Fitting a nanobody to a helical surface of ClpA

This site on Streptomyces ClpA, the ATP-binding subunit of the Clp protease, poses a problem of mixed chemistry. Greasy side chains lie among small hydroxyl groups and charges of both signs, and a binder must cover the first without stranding the others.

Target: MDRMAHDTTPCTTPRFDALVAEAGRIAVSLGHRHTGAEHLMLALLRDPDAVPTQVLAELVEPSDIDKRLLTLVTSPTYHENRHTDRPRP

Starting nanobody: QVQLQESGGGLVQPGGSLRLSCAASGSISNILVMGWYRQAPGKQREPVAISDIDGFAVYAEPVKGRFTISRDNAQNKVYLQMNSLKPEDTAVYYCWLLLDEGLRQSWGQGTQVTVSS

A model of the two together, with the target as the first chain:
């Protein structure tokens, strides 16, 4: 009986790789110096064929989340938090 | 292409008020966020007030309670009412917007606000 391989990291799919790349592009277009979960979420929300996006669309309009998230990540509060690298209450 | 035209800057005494206006024109697609940045001498440009199309707004801490952002979505205009101005508010103020297409930013040329006795 085989045990798991030494490298247990699953391969990524082309859609996943494209999503990560898009998150990076979004960060650059917003003038941000690193890519975070917020950029990945924006990339996901803007991919209507992604399963998580389709599930969200059954519950809320993805564009409403997209709009609010874009407002927050372009806001003064986000700018200050990124410069300090520490969460603020 | 989108063009931004600011107006309303000037010289004002401490405690005074100014109202900045900005009109967007040109090939306007869906504008997601509009707002105002400022750059004081020797400092980096920083966001001051940002508003989405539904009126949700976020302000920099030093201007809360003194500055109010508002939008006229029908005319693609954004305003900044600046009250109780302080010398520390002296800067070039830039109109800014974010387009849905490509999440592209657009900038105005800037308008000088000087708060001085």
């Amino acid at each position: 009986m085989d045990r798991m391989a030494h490298d247990t990291t699953p391969c990524t799919t082309p859609r996943f790789d494209a999503l990560v790349a898009e998150a990076g592009r979004i960060a650059v277009s917003l003038g941000h110096r690193h890519t975070g979960a917020e950029h990945l979420m924006l990339a996901l929300l803007r991919d209507p064929d992604a399963v998580p996006t389709q599930v969200l669309a059954e519950l809320v309009e993805p564009s409403d989340i997209d709009k609010r998230l874009l407002t927050l990540v372009t806001s003064p509060t986000y700018h200050e938090n990124r410069h300090t690298d520490r969460p603020r209450p | 292409q989108v063009q931004l035209q600011e107006s309303g800057g000037g010289l004002v005494q401490p405690g005074g008020s100014l109202r900045l206006s900005c009109a967007a024109s040109g090939s306007i697609s869906n504008i997601l966020v509009m707002g105002w940045y400022r750059q004081a001498p020797g400092k980096q440009r920083e966001p001051v007030a940002i508003s989405d199309i539904d009126g949700f707004a976020v302000y920099a801490e030093p201007v809360k309670g003194r500055f109010t952002i508002s939008r006229d979505n029908a005319q693609n205009k954004v305003y900044l009412q600046m009250n109780s101005l302080k010398p520390e508010d002296t800067a070039v103020y830039y109109c800014w917007l974010l387009l849905d297409e490509g999440l592209r930013q657009s900038w105005g040329q800037g308008t000088q606000v000087t708060v001085s006795s």

All structures and outcomes here, whether gains, losses or ties, are computational predictions, not measurements. Numbering runs sequentially along each chain, not by an antibody scheme. Each step makes replacements in the incumbent, the best nanobody so far, and is compared with it.

1. What does F56M+L103Q do, when CDR2's F56 rests on target R68, T71 and L72, and CDR3's L103 on target I26, R46 and L70? Result: The modelled interaction gets weaker. No reliable pose emerges, so losing the ring or putting an amide against greasy residues can only be suspected.

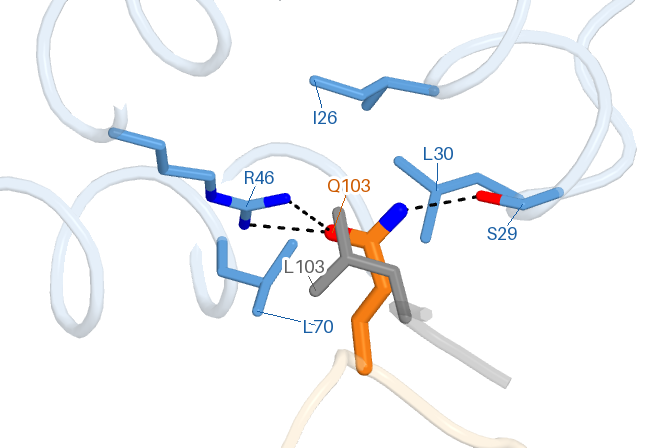
L103Q beside target I26, R46 and L70; close-ups show old side chains gray, new ones orange and target residues blue. In every panel, a dashed line is a polar contact in that particular model; the text counts only contacts that most of the models share.

2. How does D100L+G102T fare in CDR3, where D100 salt-bridges target R46 near the like-charged D66, and G102 grazes target S29? Result: The score is about level. L100 keeps a backbone hydrogen bond to R46 and meets target K67, while T102 finds no steady partner. Relief from repulsion may offset the lost salt bridge.

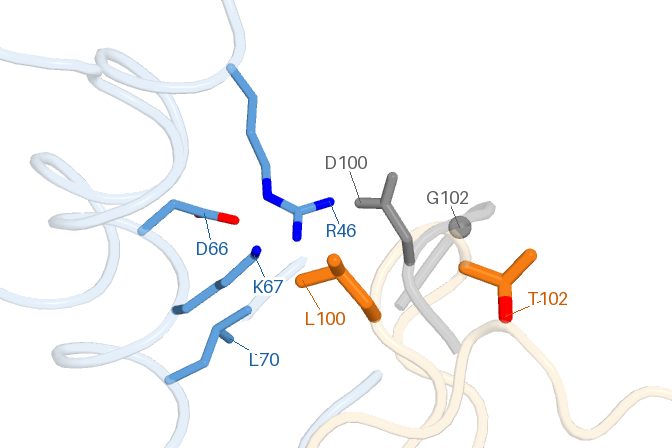
D100L+G102T with target R46, D66, K67 and L70.

3. What follows from I53P+L103V, with CDR2's I53 against target K67 and L103 against target I26, R46 and L70? Result: Predicted stability hardly changes, and the starting design stays. P53 still touches K67. V103 trades L70 for target L30 and a backbone hydrogen bond to S29, apparently an even exchange.

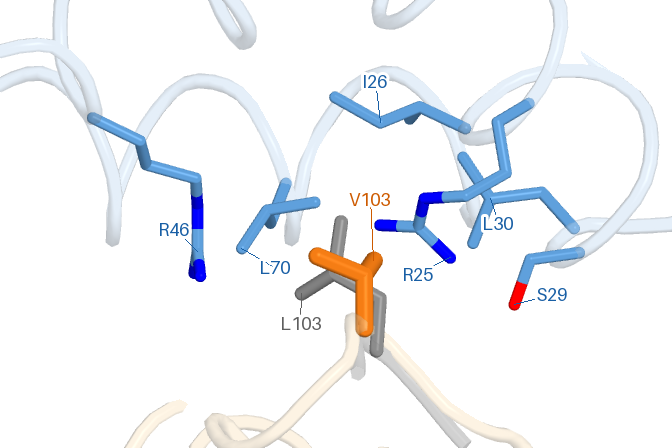
L103V with target I26, S29, L30, R46 and L70.

4. What about L32F+L103F, where CDR1's L32 only brushes target R46, D66 and L70, and L103 lies on I26, R46 and L70? Result: The pair is computed to be unfavorable. F32 reaches target K67 and F103 keeps leucine's partners, so the contacts leave the decline unexplained.

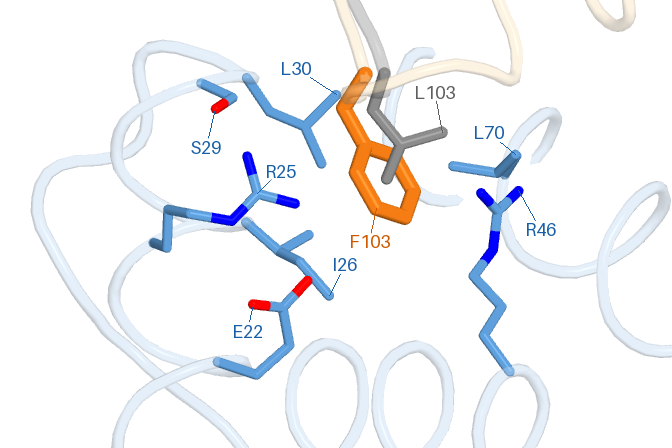
L103F with target I26, R46 and L70.

5. How does D52S+L103V compare, given that CDR2's D52 touches target K67 and L103 touches target I26, R46 and L70? Result: It is predicted to destabilize the complex greatly, and yields no dependable pose. V103 is tolerated in step 3, so suspicion falls on losing the aspartate beside a lysine.

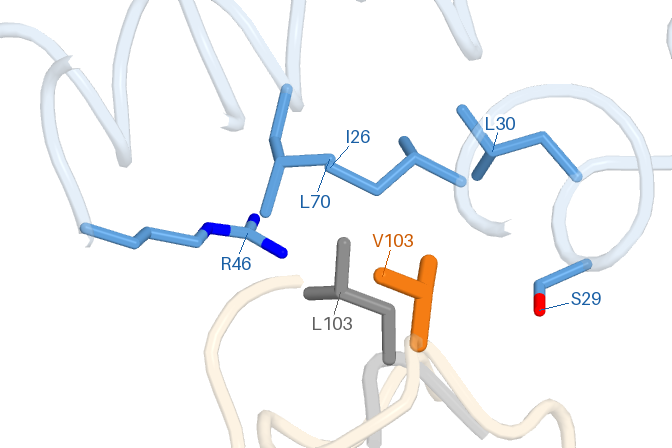
L103V with target I26, S29, L30, R46 and L70.

6. What comes of D100Y+L103I, where D100 pairs with target R46 near D66, and L103 covers target I26, R46 and L70? Result: The modelled interaction gets stronger, making this the incumbent. Y100 keeps the backbone bond to R46, hydrogen-bonds to D66 and lies against D66, K67 and L70. I103 adds target L30. Turning repulsion into a bond and covering more greasy surface may both help, although binder D54 loses its salt bridge to K67.

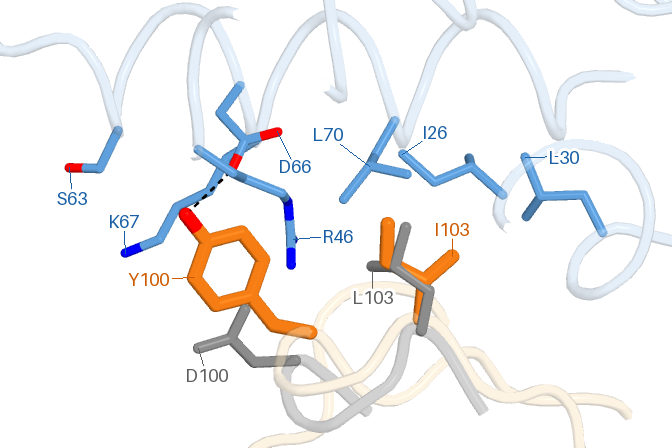
D100Y+L103I with target I26, L30, R46, D66, K67 and L70.

7. What does V33I+F56M do, when CDR1's V33 touches target T71 and F56 spans target R68, T71 and L72? Result: The variant is inferior by the score. I33 retains T71, but M56 scarcely reaches it. As in step 1, methionine may be a poor substitute for a broad ring.

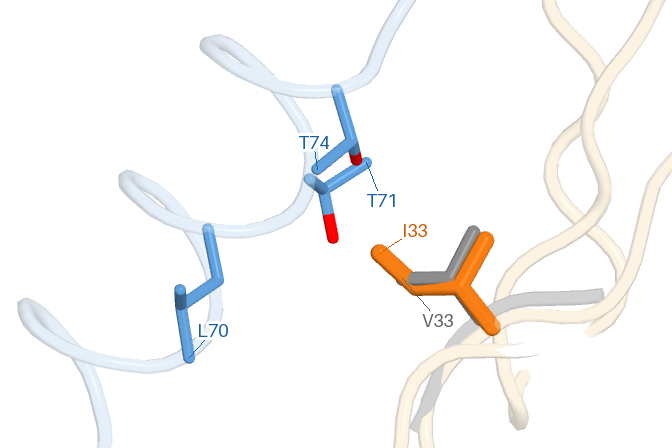
V33I with target L70, T71 and T74.

8. How does I50M+L98Q fare, with CDR2's I50 on target T71, S75 and P76, and CDR3's L98 on target L70? Result: The modelled interaction gets much weaker, and the pose is uncertain. A longer chain at 50 or a polar group facing L70 could be responsible.

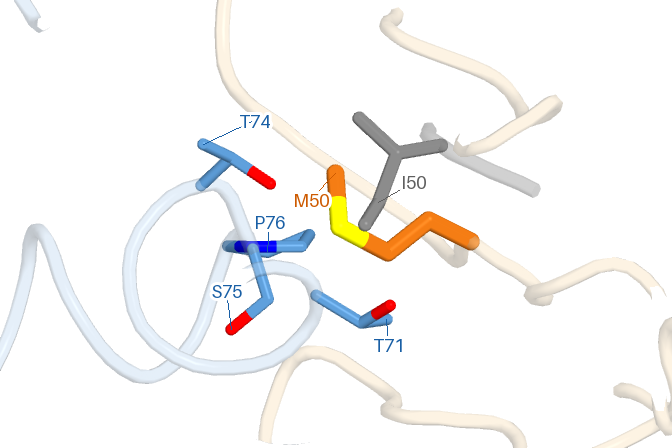
I50M with target T71, T74, S75 and P76.

9. What follows from I50T+Y100W, where I50 meets target T71, S75 and P76, and Y100 bonds to target R46 and D66? Result: The computed effect is roughly neutral, so neither is kept. T50 touches only P76, while W100 keeps both bonds and reaches target S63. Position 50 seems to tolerate a smaller branched residue, unless tryptophan masks a cost.

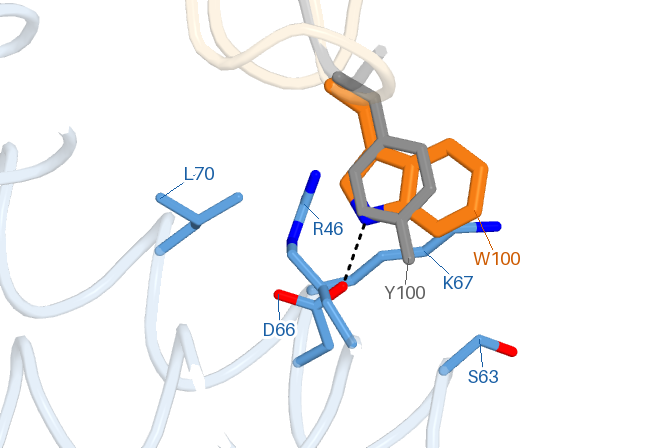
Y100W with target R46, S63, D66, K67 and L70.

10. What about L32T+I103N, now that L32 lies on target K67 and L70, and I103 on target I26, L30, R46 and L70? Result: The pair is computed to be highly unfavorable. T32 keeps its partners. N103 hydrogen-bonds to target S29 and R46 but leaves I26 and L70, and Y100 loses its backbone bond to R46. The new bonds probably cannot repay the lost nonpolar cover.

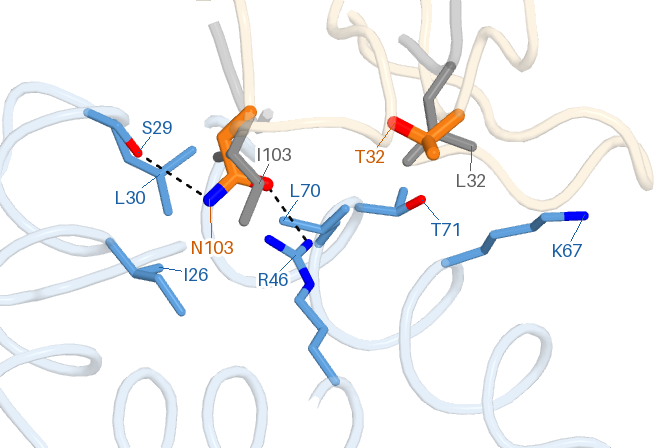
L32T+I103N with target I26, S29, L30, R46, K67 and L70.

11. How does V58D+E101D compare, when CDR2's V58 rests on target S75 and P76, and CDR3's E101 has no steady partner? Result: It is predicted to stabilize the complex and becomes the incumbent. D58 keeps both contacts and hydrogen-bonds to target T77, including its backbone; binder D52 gains a bond to target T71. D101 remains unpartnered, so D58 is the likelier contributor, though it is not tested alone.

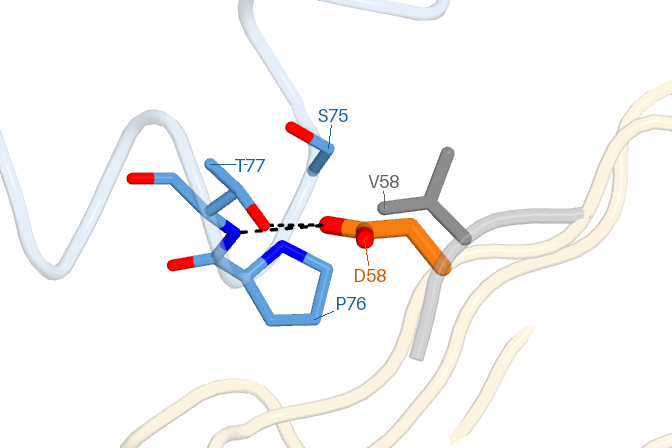
V58D with target S75, P76 and T77.

12. What does L32F+I50Y do, with L32 against target K67 and L70, and I50 against target S75 and P76? Result: By the score it is far inferior, and no trustworthy pose appears. Either ring may crowd the interface; F32 also features in the decline at step 4.

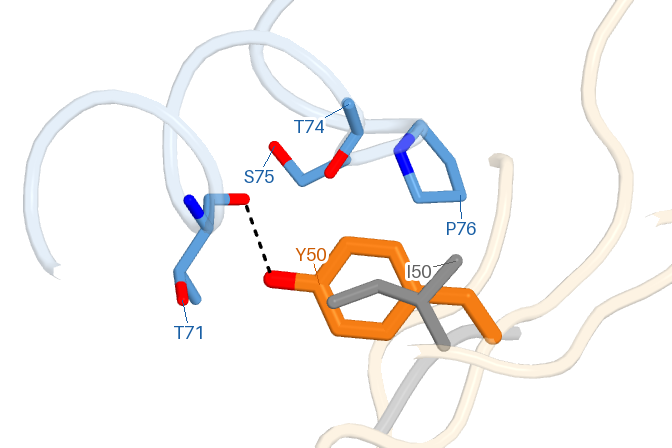
I50Y with target T71, T74, S75 and P76.

13. What comes of Y100H+G102T, where Y100 bonds to target R46 and D66 and covers K67 and L70, while G102 skims R46? Result: This design is superior by the score and takes over as incumbent. H100 keeps both bonds and the K67 contact, and T102 has no steady partner. Binder D101 gains a backbone bond to R46 and binder L98 regains target L30, so the loop may sit better as a whole.

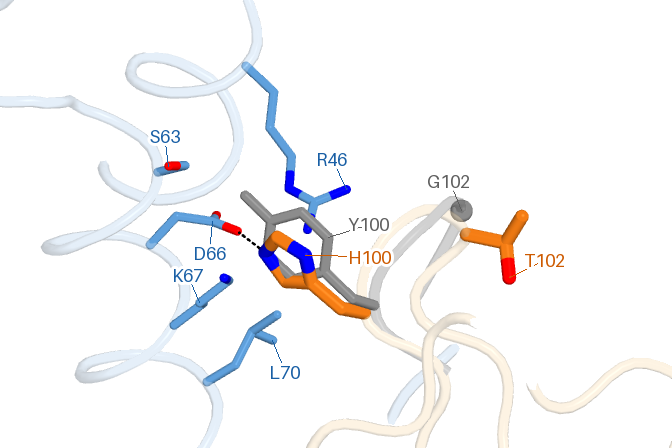
Y100H+G102T with target R46, D66, K67 and L70.

14. How does I50W+D52L fare, when I50 touches target S75 and P76, and D52 hydrogen-bonds to target T71? Result: Predicted stability falls sharply. W50 adds a bond to target T74's backbone, but L52 merely touches T71, binder F56 leaves T71, and binder D58 loses S75 and T77's backbone. The bulky ring may displace its neighbors, compounding the lost bond at 52.

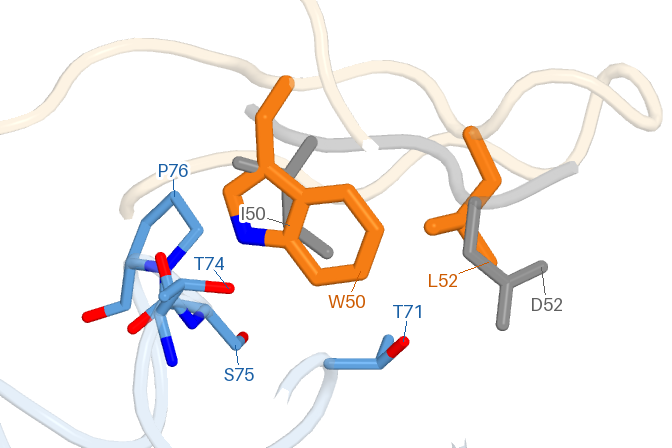
I50W+D52L with target T71, T74, S75 and P76.

15. What follows from H100V+Q105H, where H100 engages target R46, D66 and K67, and CDR3's Q105 bonds to the backbone of target S29 and L30? Result: The modelled interaction gets weaker. V100 keeps only the backbone bond to R46, and H105 only the bond to S29. Either lost hydrogen bond could explain it.

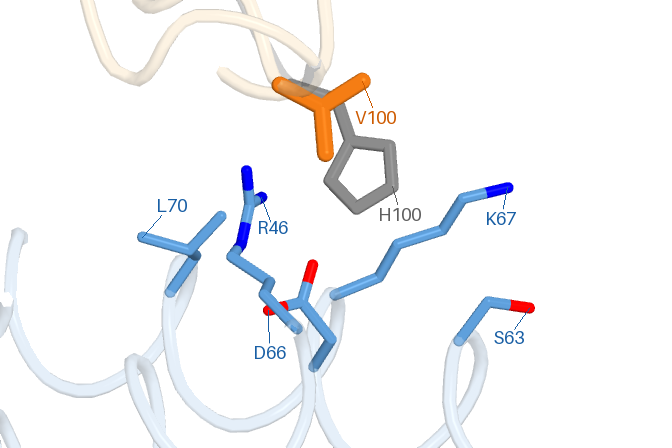
H100V with target R46, D66 and K67.

16. What about D58W+I103D, with D58 on target S75 and P76 and bonded to T77, and I103 on target I26, L30, R46 and L70? Result: The pair is predicted to destabilize the complex severely, with no credible pose. Tryptophan presumably forfeits the T77 bonds, while aspartate brings charge onto a greasy patch.

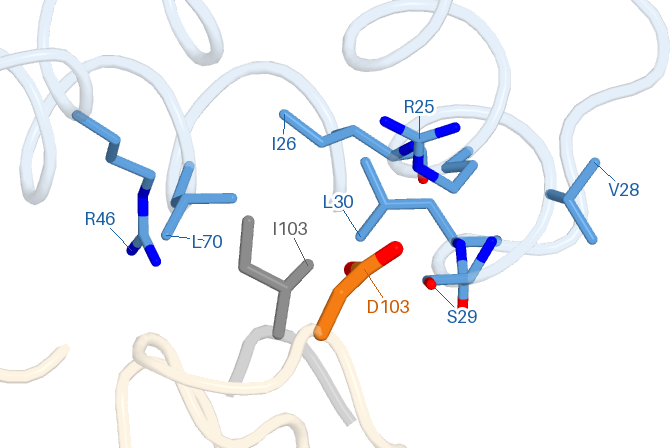
I103D, laid onto the earlier design's pose, with target I26, L30, R46 and L70.

The best design comes from step 13 and carries V58D+D100H+E101D+G102T+L103I. It is far superior to the start by the score, and its interface is predicted with confidence.

Final nanobody: QVQLQESGGGLVQPGGSLRLSCAASGSISNILVMGWYRQAPGKQREPVAISDIDGFADYAEPVKGRFTISRDNAQNKVYLQMNSLKPEDTAVYYCWLLLHDTIRQSWGQGTQVTVSS

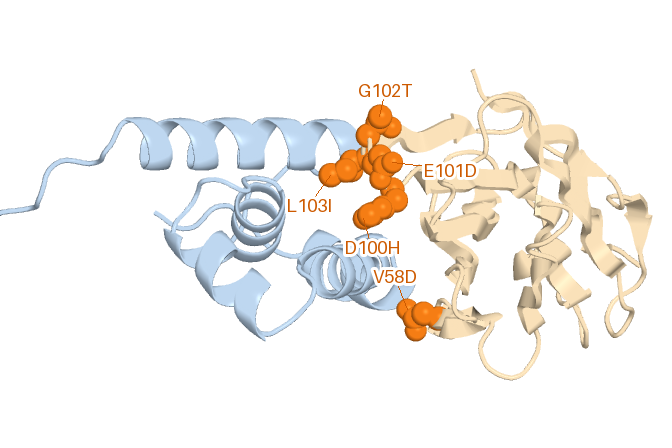
The final complex, target pale blue and binder pale orange, with side chains that differ from the start as orange spheres.

What does this target want? Since replacements come in pairs, individual preferences are inferences. The predictions favor aliphatic cover for target I26, L30 and L70, supplied by binder I103, L98 and L32. At binder 100 they favor a ring that hydrogen-bonds to target D66, such as histidine or tyrosine, while the loop's backbone holds target R46. Binder Q105 secures the backbone of target S29 and L30.

In CDR2, they favor aspartates at 52 and 58 to bond with target T71 and T77, phenylalanine at 56 against T71, and a compact branched residue at 50 beside target P76. Binder P47 and W96, never varied, cover target P76, H79 and T74.

They argue against polar or charged residues at binder 103, large rings at 32, 50 and 58, and gaining a hydrogen bond at the expense of nonpolar packing or neighboring contacts.